The starting design is an antibody Fv, with a heavy chain (HC) and a light chain (LC), set against an HTH LysR-type domain-containing protein from Pararhodobacter oceanensis.

Target: MNDAQRDYDIARLRTFVAIVKTGDLQAAAEQLKTSHAQVSVRLRSLEDHWGVELFKRTPSGMILTAAGAALLPKARAILAESNPNPIRKRHDPGG

Starting design: VH: QVQLQESGPGLVAPSQSLSITCTVSGFSLTIYRVNWVRQPPGKGLEWLGMIAHRGSTFYNSALKSRLSISKDNSKSQVFLKMNSLHTDDTARYYCARGFTGAFDYWGQGTTVTVSS VL: DIVLTQSPASLSASVGETVTITCRASGNIEIYLAWYQQKQGKSPQLLVYYASLLGDGVPSRFSGSGSGTQYSLKINSLQPDDFGSYYCQHFYDPPLTFGGGTKLEIK

Numbering is sequential along each chain. All structures and binding effects here are computed predictions, with no experimental measurement behind them.

The HC loops cover the target's helical stretches around K21 and Q31, its intervening loop at D24, and its P59–S60 loop. The LC lies over the target's strand residues K56, I63 and L64 and the helix carrying L72 and R76. This Fv is the first working design, the one each trial modifies and is compared with.

## Trial 1: HC I31, Y32 and F99

The substitutions are HC I31→S/Y32→T/F99→I. HC I31 rests against target T22, A27, E30 and Q31, HC Y32 hydrogen-bonds to target Q31, and HC F99 lies against target K21.

The variant ranks worse. HC I99 still meets target K21, but HC S31 only grazes the target and HC T32 loses its hold. The pose shifts, drawing LC Y49 off target L72. The shorter CDR-H1 side chains probably cannot reach the helix.

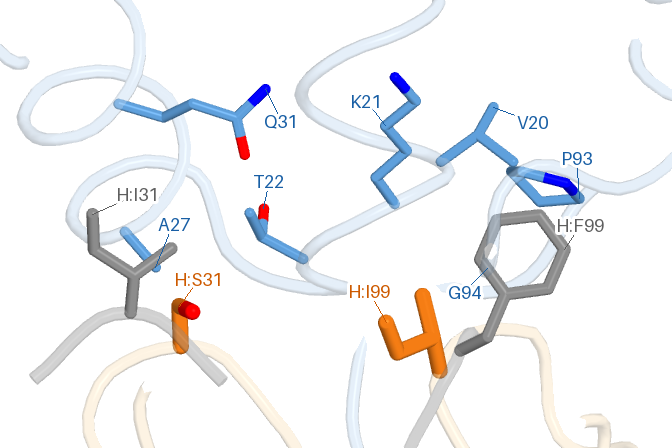
HC I31→S/F99→I near target K21, T22, A27 and Q31, with old side chains gray, new ones orange and target residues blue. Each close-up shows one of several predicted models, with close polar atoms joined by dashes; the text follows the consensus of the predictions, so the two can differ.

## Trial 2: HC I31 and LC Y49

HC I31→L, beside target A27 and Q31, is paired with LC Y49→R. This framework tyrosine covers target L72 and hydrogen-bonds to target R76.

The pair ranks far worse, and no reliable complex is predicted. Placing arginine near target R76 could cause repulsion, though the two substitutions are not separated here.

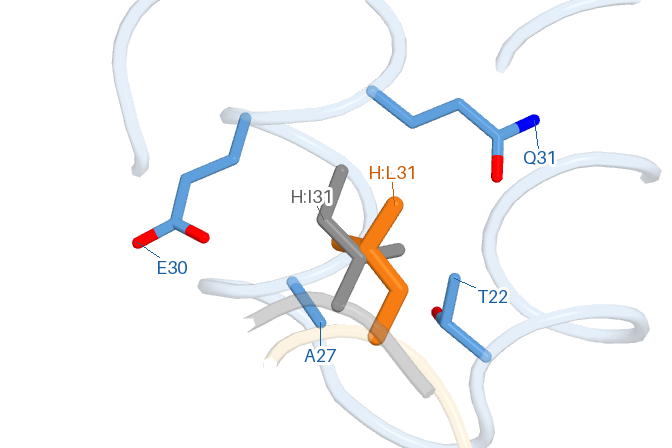
HC I31→L beside target T22, A27, E30 and Q31.

## Trial 3: HC R33 and T100

In HC R33→M/T100→S, the arginine starts out hydrogen-bonded to the target S60 backbone, while the threonine just brushes target V20, K21 and I63.

This variant ranks better and becomes the working design. HC M33 makes only light contact, but HC S100 settles against target V20 with a backbone-to-backbone hydrogen bond. HC T30 gains a hydrogen bond to target E30, HC Y32 reaches target K21, and HC H53 switches its hydrogen bond from target D24 to the T22 backbone. The smaller side chains may together let the loops seat more closely.

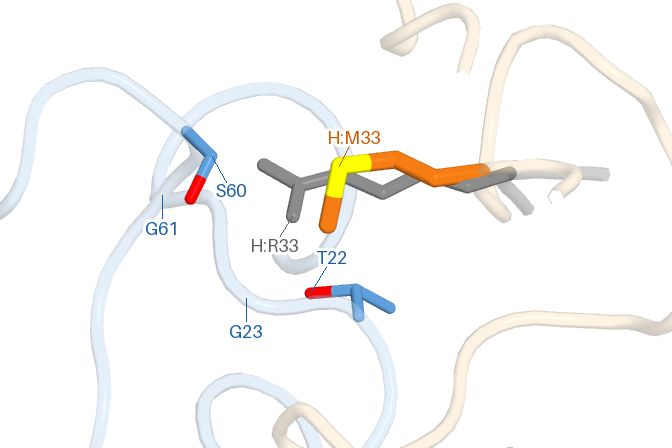
HC R33→M near target T22, G23, S60 and G61.

## Trial 4: HC R54 and F58

HC R54→Y/F58→W replaces a salt-bridge partner of target D24 and a ring lying against target P59 and S60.

The result ranks far worse. HC Y54 finds no lasting partner, and HC W58 keeps only target P59. HC H53 returns from the target T22 backbone to D24, and HC T30 releases target E30. Losing the charge pair is a plausible cause, although the bulkier tryptophan may contribute.

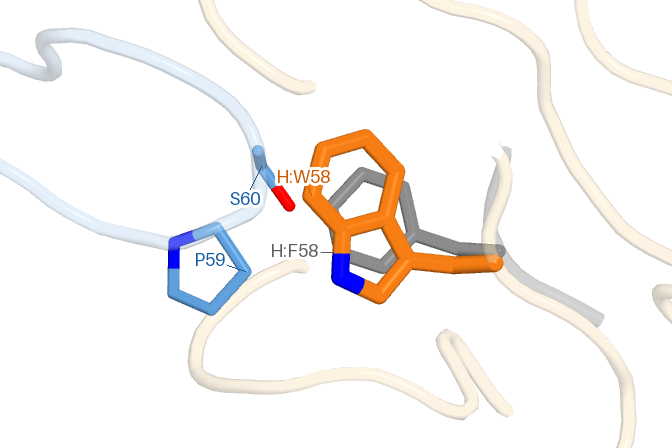
HC F58→W beside target P59 and S60.

## Trial 5: HC F58, LC Y50 and D56

HC F58→V, at the target's P59–S60 loop, joins LC Y50→M/D56→E. LC Y50 contacts target I63 and L64 and hydrogen-bonds to the L64 backbone; LC D56 forms a salt bridge with target R76.

Together they rank far worse, leaving the binding geometry uncertain. Glutamate preserves the charge, so suspicion falls more on the two lost rings and the tyrosine hydroxyl.

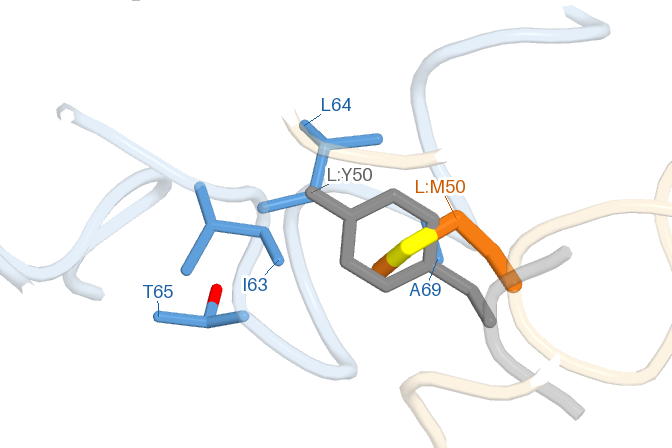
LC Y50→M near target I63, L64, T65 and A69.

## Trial 6: HC I31 and F103

Next comes HC I31→L/F103→M. The isoleucine touches target T22, E30 and Q31, while the phenylalanine makes no persistent contact.

The ranking is about the same, and neither substitution is kept. HC L31 lies against target A27 and E30, and HC M103 stays off the target. LC I31 gains target A66 as HC T30 loses its hydrogen bond. Leucine appears tolerated, which points toward LC Y49→R as the problem in trial 2.

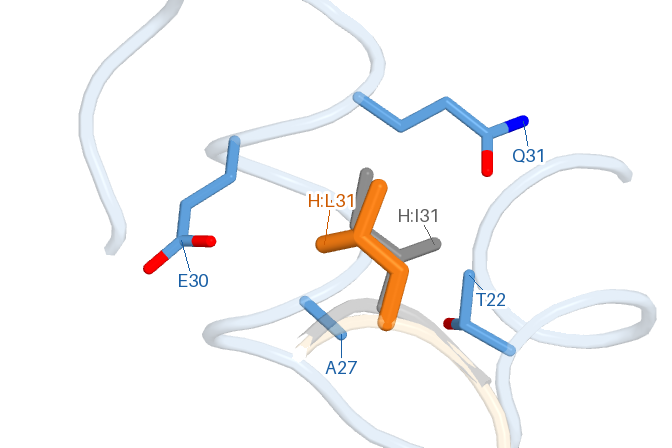
HC I31→L with target T22, A27, E30 and Q31.

## Trial 7: HC A52, F99 and LC G55

This trial combines HC A52→K/F99→Y with LC G55→A. Of the original residues, only HC F99 engages the target, at K21.

The combination ranks better and is carried forward. HC K52 reaches the target's loop, touching S60 and hydrogen-bonding to the P59 backbone. HC Y99 retains target K21 and adds a hydrogen bond to target R76, while LC A55 remains out of contact. Both new polar groups plausibly help by reaching partners without sacrificing existing packing.

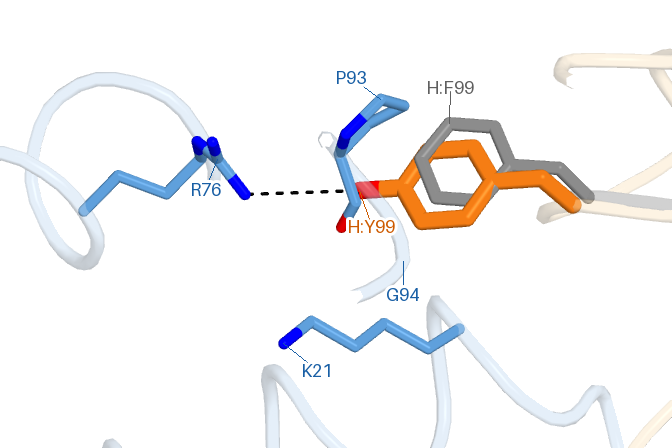
HC F99→Y near target K21 and R76.

## Trial 8: HC T30, S100 and LC D56

HC T30→K/S100→Y and LC D56→Q alter, respectively, the hydrogen bond to target E30, the backbone pairing with target V20 and the salt bridge to target R76.

This set ranks far worse. HC K30 merely skims target E30 despite its opposite charge, and LC Q56 disengages. HC Y100 lies against target G23, M62 and I63 instead of V20, while LC Y50 loses target I63. The large ring may crowd its neighbours, compounding the loss of polar contacts.

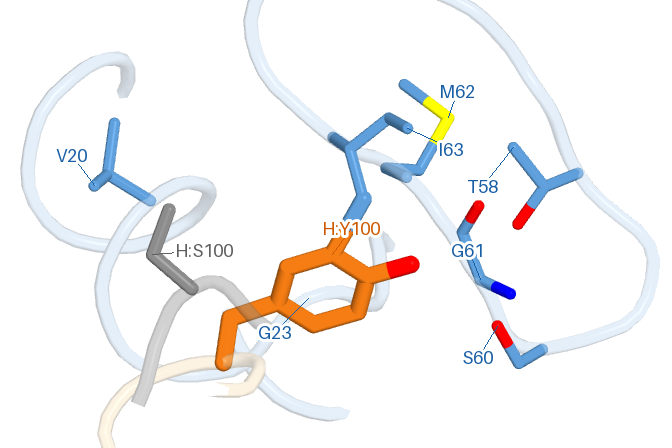
HC S100→Y among target V20, G23, M62 and I63.

## Trial 9: LC Y50 and D93

In LC Y50→M/D93→L, the tyrosine being replaced spans target I63, L64 and A69 and bonds to the L64 backbone. The aspartate only grazes target P59.

The variant ranks far worse, with no dependable placement on the target. Methionine again accompanies a large decline, suggesting that a flexible nonpolar chain cannot replace this ring and its hydroxyl.

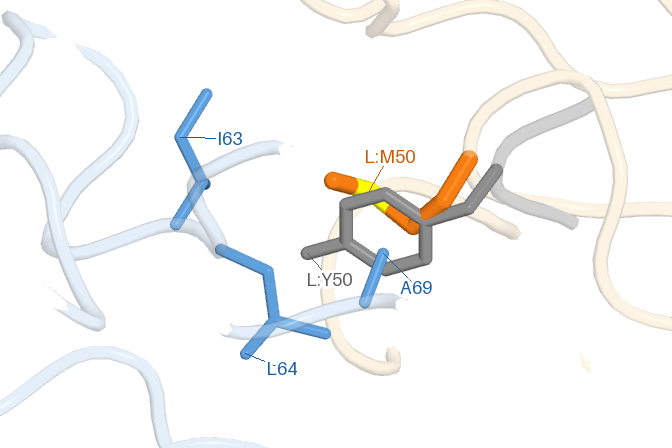
LC Y50→M beside target I63, L64 and A69.

## Trial 10: HC Y32, R54 and Y99

The substitutions are HC Y32→H/R54→H/Y99→F. Both tyrosines touch target K21, with HC Y32 bonding to target Q31 and HC Y99 to target R76. HC R54 pairs with target D24.

The design ranks worse. HC F99 keeps target K21 but cannot bond to R76, HC H32 makes only glancing contacts, and HC H54 disengages. Histidine is shorter than either residue it replaces and mostly uncharged, which may explain those losses.

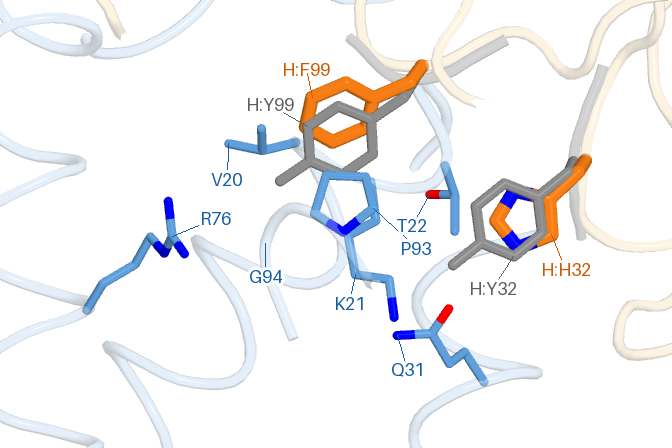
HC Y32→H/Y99→F near target K21, T22, Q31 and R76.

## Trial 11: HC T30, R54 and S100

HC T30→S/R54→Y/S100→K changes the partners of target E30, D24 and V20, respectively.

It ranks far worse, and the predicted complex is too uncertain to show contacts. The salt bridge is removed again, and a long charged side chain may fit poorly beside target V20.

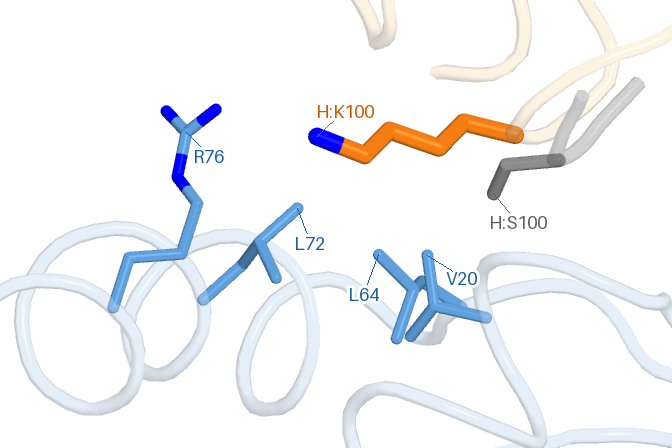
HC S100→K near target V20, L64, L72 and R76.

## Trial 12: HC T30, LC I31 and Y32

HC T30→K, opposite target E30, accompanies LC I31→M/Y32→F. LC I31 touches target A66; LC Y32 rests on target K56 and I63 and hydrogen-bonds to the L64 backbone.

The outcome ranks far worse, without a trustworthy pose. Phenylalanine lacks the hydroxyl that could hold the backbone, but HC T30→K also featured in trial 8, so the cause remains unresolved.

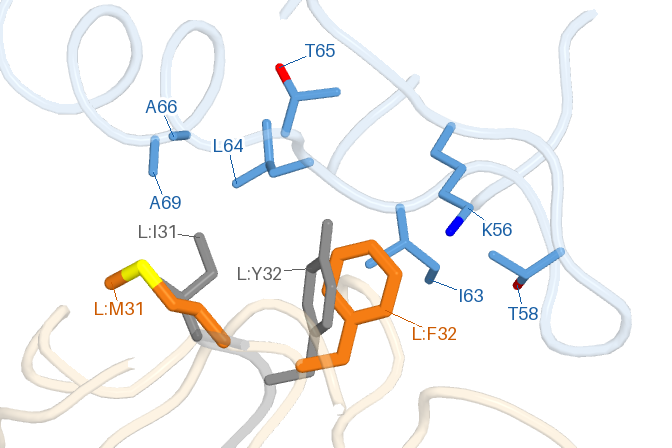
LC I31→M/Y32→F near target K56, I63, L64 and A66.

## Trial 13: HC K52 and R54

HC K52→S/R54→S shortens the residues that reach the target's P59–S60 loop and D24.

The double substitution ranks far worse. Neither serine holds the target, and the hydrogen bonds from HC T30 and H53 also disappear. CDR-H2 seems to need length and positive charge at one or both positions.

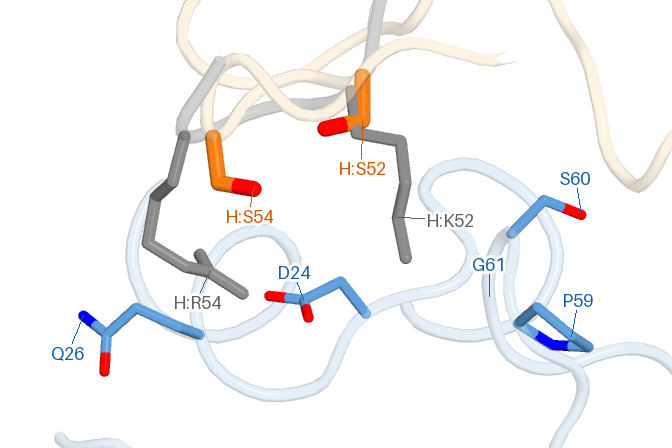
HC K52→S/R54→S near target D24, P59 and S60.

## Trial 14: HC I31, LC D93 and P94

HC I31→L is tried with LC D93→N/P94→L. HC I31 contacts target E30 and Q31, LC D93 brushes target P59, and LC P94 sits against target S60.

The variant ranks better, and all three substitutions enter the working design. HC L31 adds target A27, LC N93 makes no sustained contact, and LC L94 only skims the loop. HC M33 replaces HC K52 against target S60. These small shifts do not clearly explain the gain, and leucine at HC 31 brought none in trial 6.

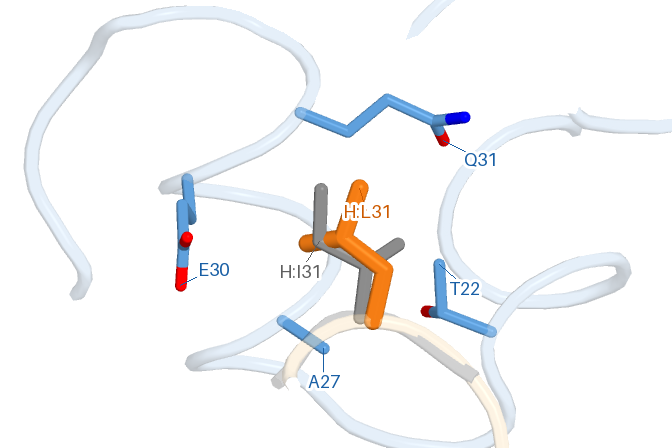
HC I31→L near target T22, A27, E30 and Q31.

## Trial 15: HC S56 and LC E30

HC S56→G changes a residue with no regular target contact, and LC E30→K reverses the charge in a salt bridge with target K56.

The variant ranks level with the working design, which is retained. HC G56 stays clear of the target, while LC K30 sits near the like charge of target K56. The salt bridge may contribute little, perhaps because water screens it.

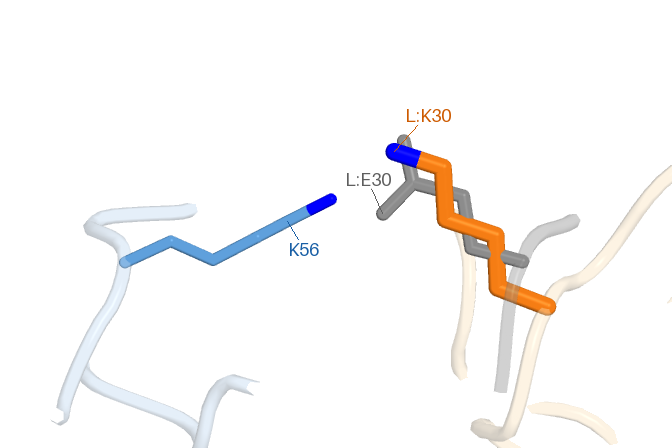
LC E30→K beside target K56.

## Trial 16: HC H53, R97 and S100

In HC H53→F/R97→D/S100→D, the histidine initially bonds to the target T22 backbone and touches target D24 and A27. HC R97 has no stable target contact, and HC S100 now only brushes target V20 and I63.

These substitutions rank far worse, and no convincing pose emerges. Phenylalanine cannot supply the hydrogen bond, and the aspartates may disturb CDR-H3 or bury charge against nonpolar residues.

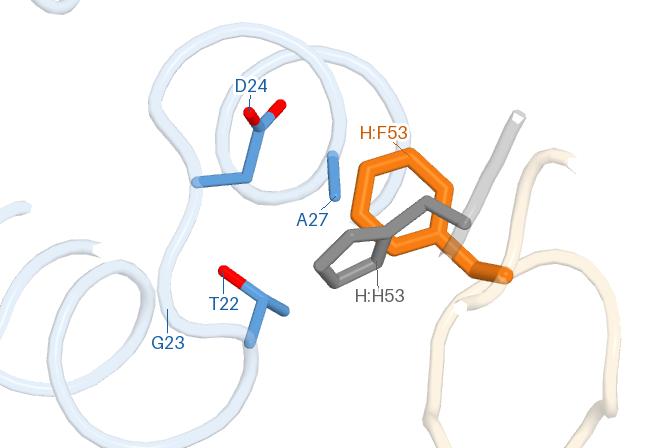
HC H53→F near target T22, G23, D24 and A27.

## The resulting design

The best design comes from trial 14 and carries HC I31→L/R33→M/A52→K/F99→Y/T100→S and LC G55→A/D93→N/P94→L. It ranks far better than the start, and its interface is predicted with confidence.

Final design: VH: QVQLQESGPGLVAPSQSLSITCTVSGFSLTLYMVNWVRQPPGKGLEWLGMIKHRGSTFYNSALKSRLSISKDNSKSQVFLKMNSLHTDDTARYYCARGYSGAFDYWGQGTTVTVSS VL: DIVLTQSPASLSASVGETVTITCRASGNIEIYLAWYQQKQGKSPQLLVYYASLLADGVPSRFSGSGSGTQYSLKINSLQPDDFGSYYCQHFYNLPLTFGGGTKLEIK

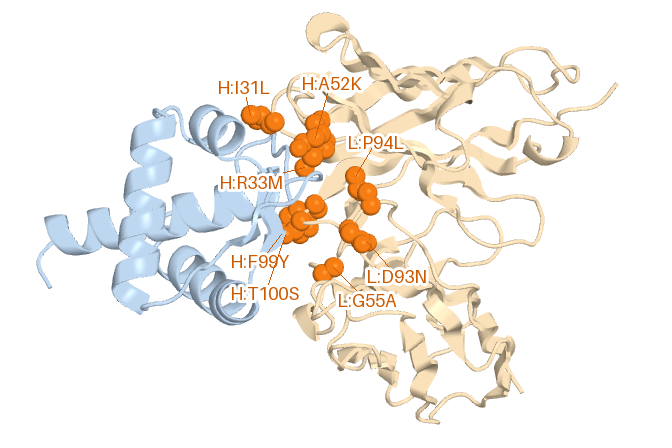
The final complex, with the target pale blue, the binder pale orange and side chains that differ from the start as orange spheres.

## What the target wants

Because substitutions were tested in groups, individual preferences remain inferences. On the HC, the predictions favor long, positive side chains at K52 and R54, reaching the target P59 backbone and D24, with H53 bonding to the target T22 backbone. They favor tyrosines at HC 32 and 99, which lie against target K21 and bond to target Q31 and R76, respectively. Along the neighbouring helix, HC T30 supplies a hydrogen bond and HC 31 suits leucine or isoleucine. HC M33 and F58 cover the target's P59–S60 loop, and HC 100 appears best kept small and neutral.

On the LC, the predictions favor tyrosines at 32 and 50, whose rings cover target I63 while their hydroxyls can hold the L64 backbone, and at 49, against target L72. The charge at LC 30 seems less important. The changes to avoid are stripping these tyrosines, shortening the basic CDR-H2 residues, and putting bulk or charge at HC 100.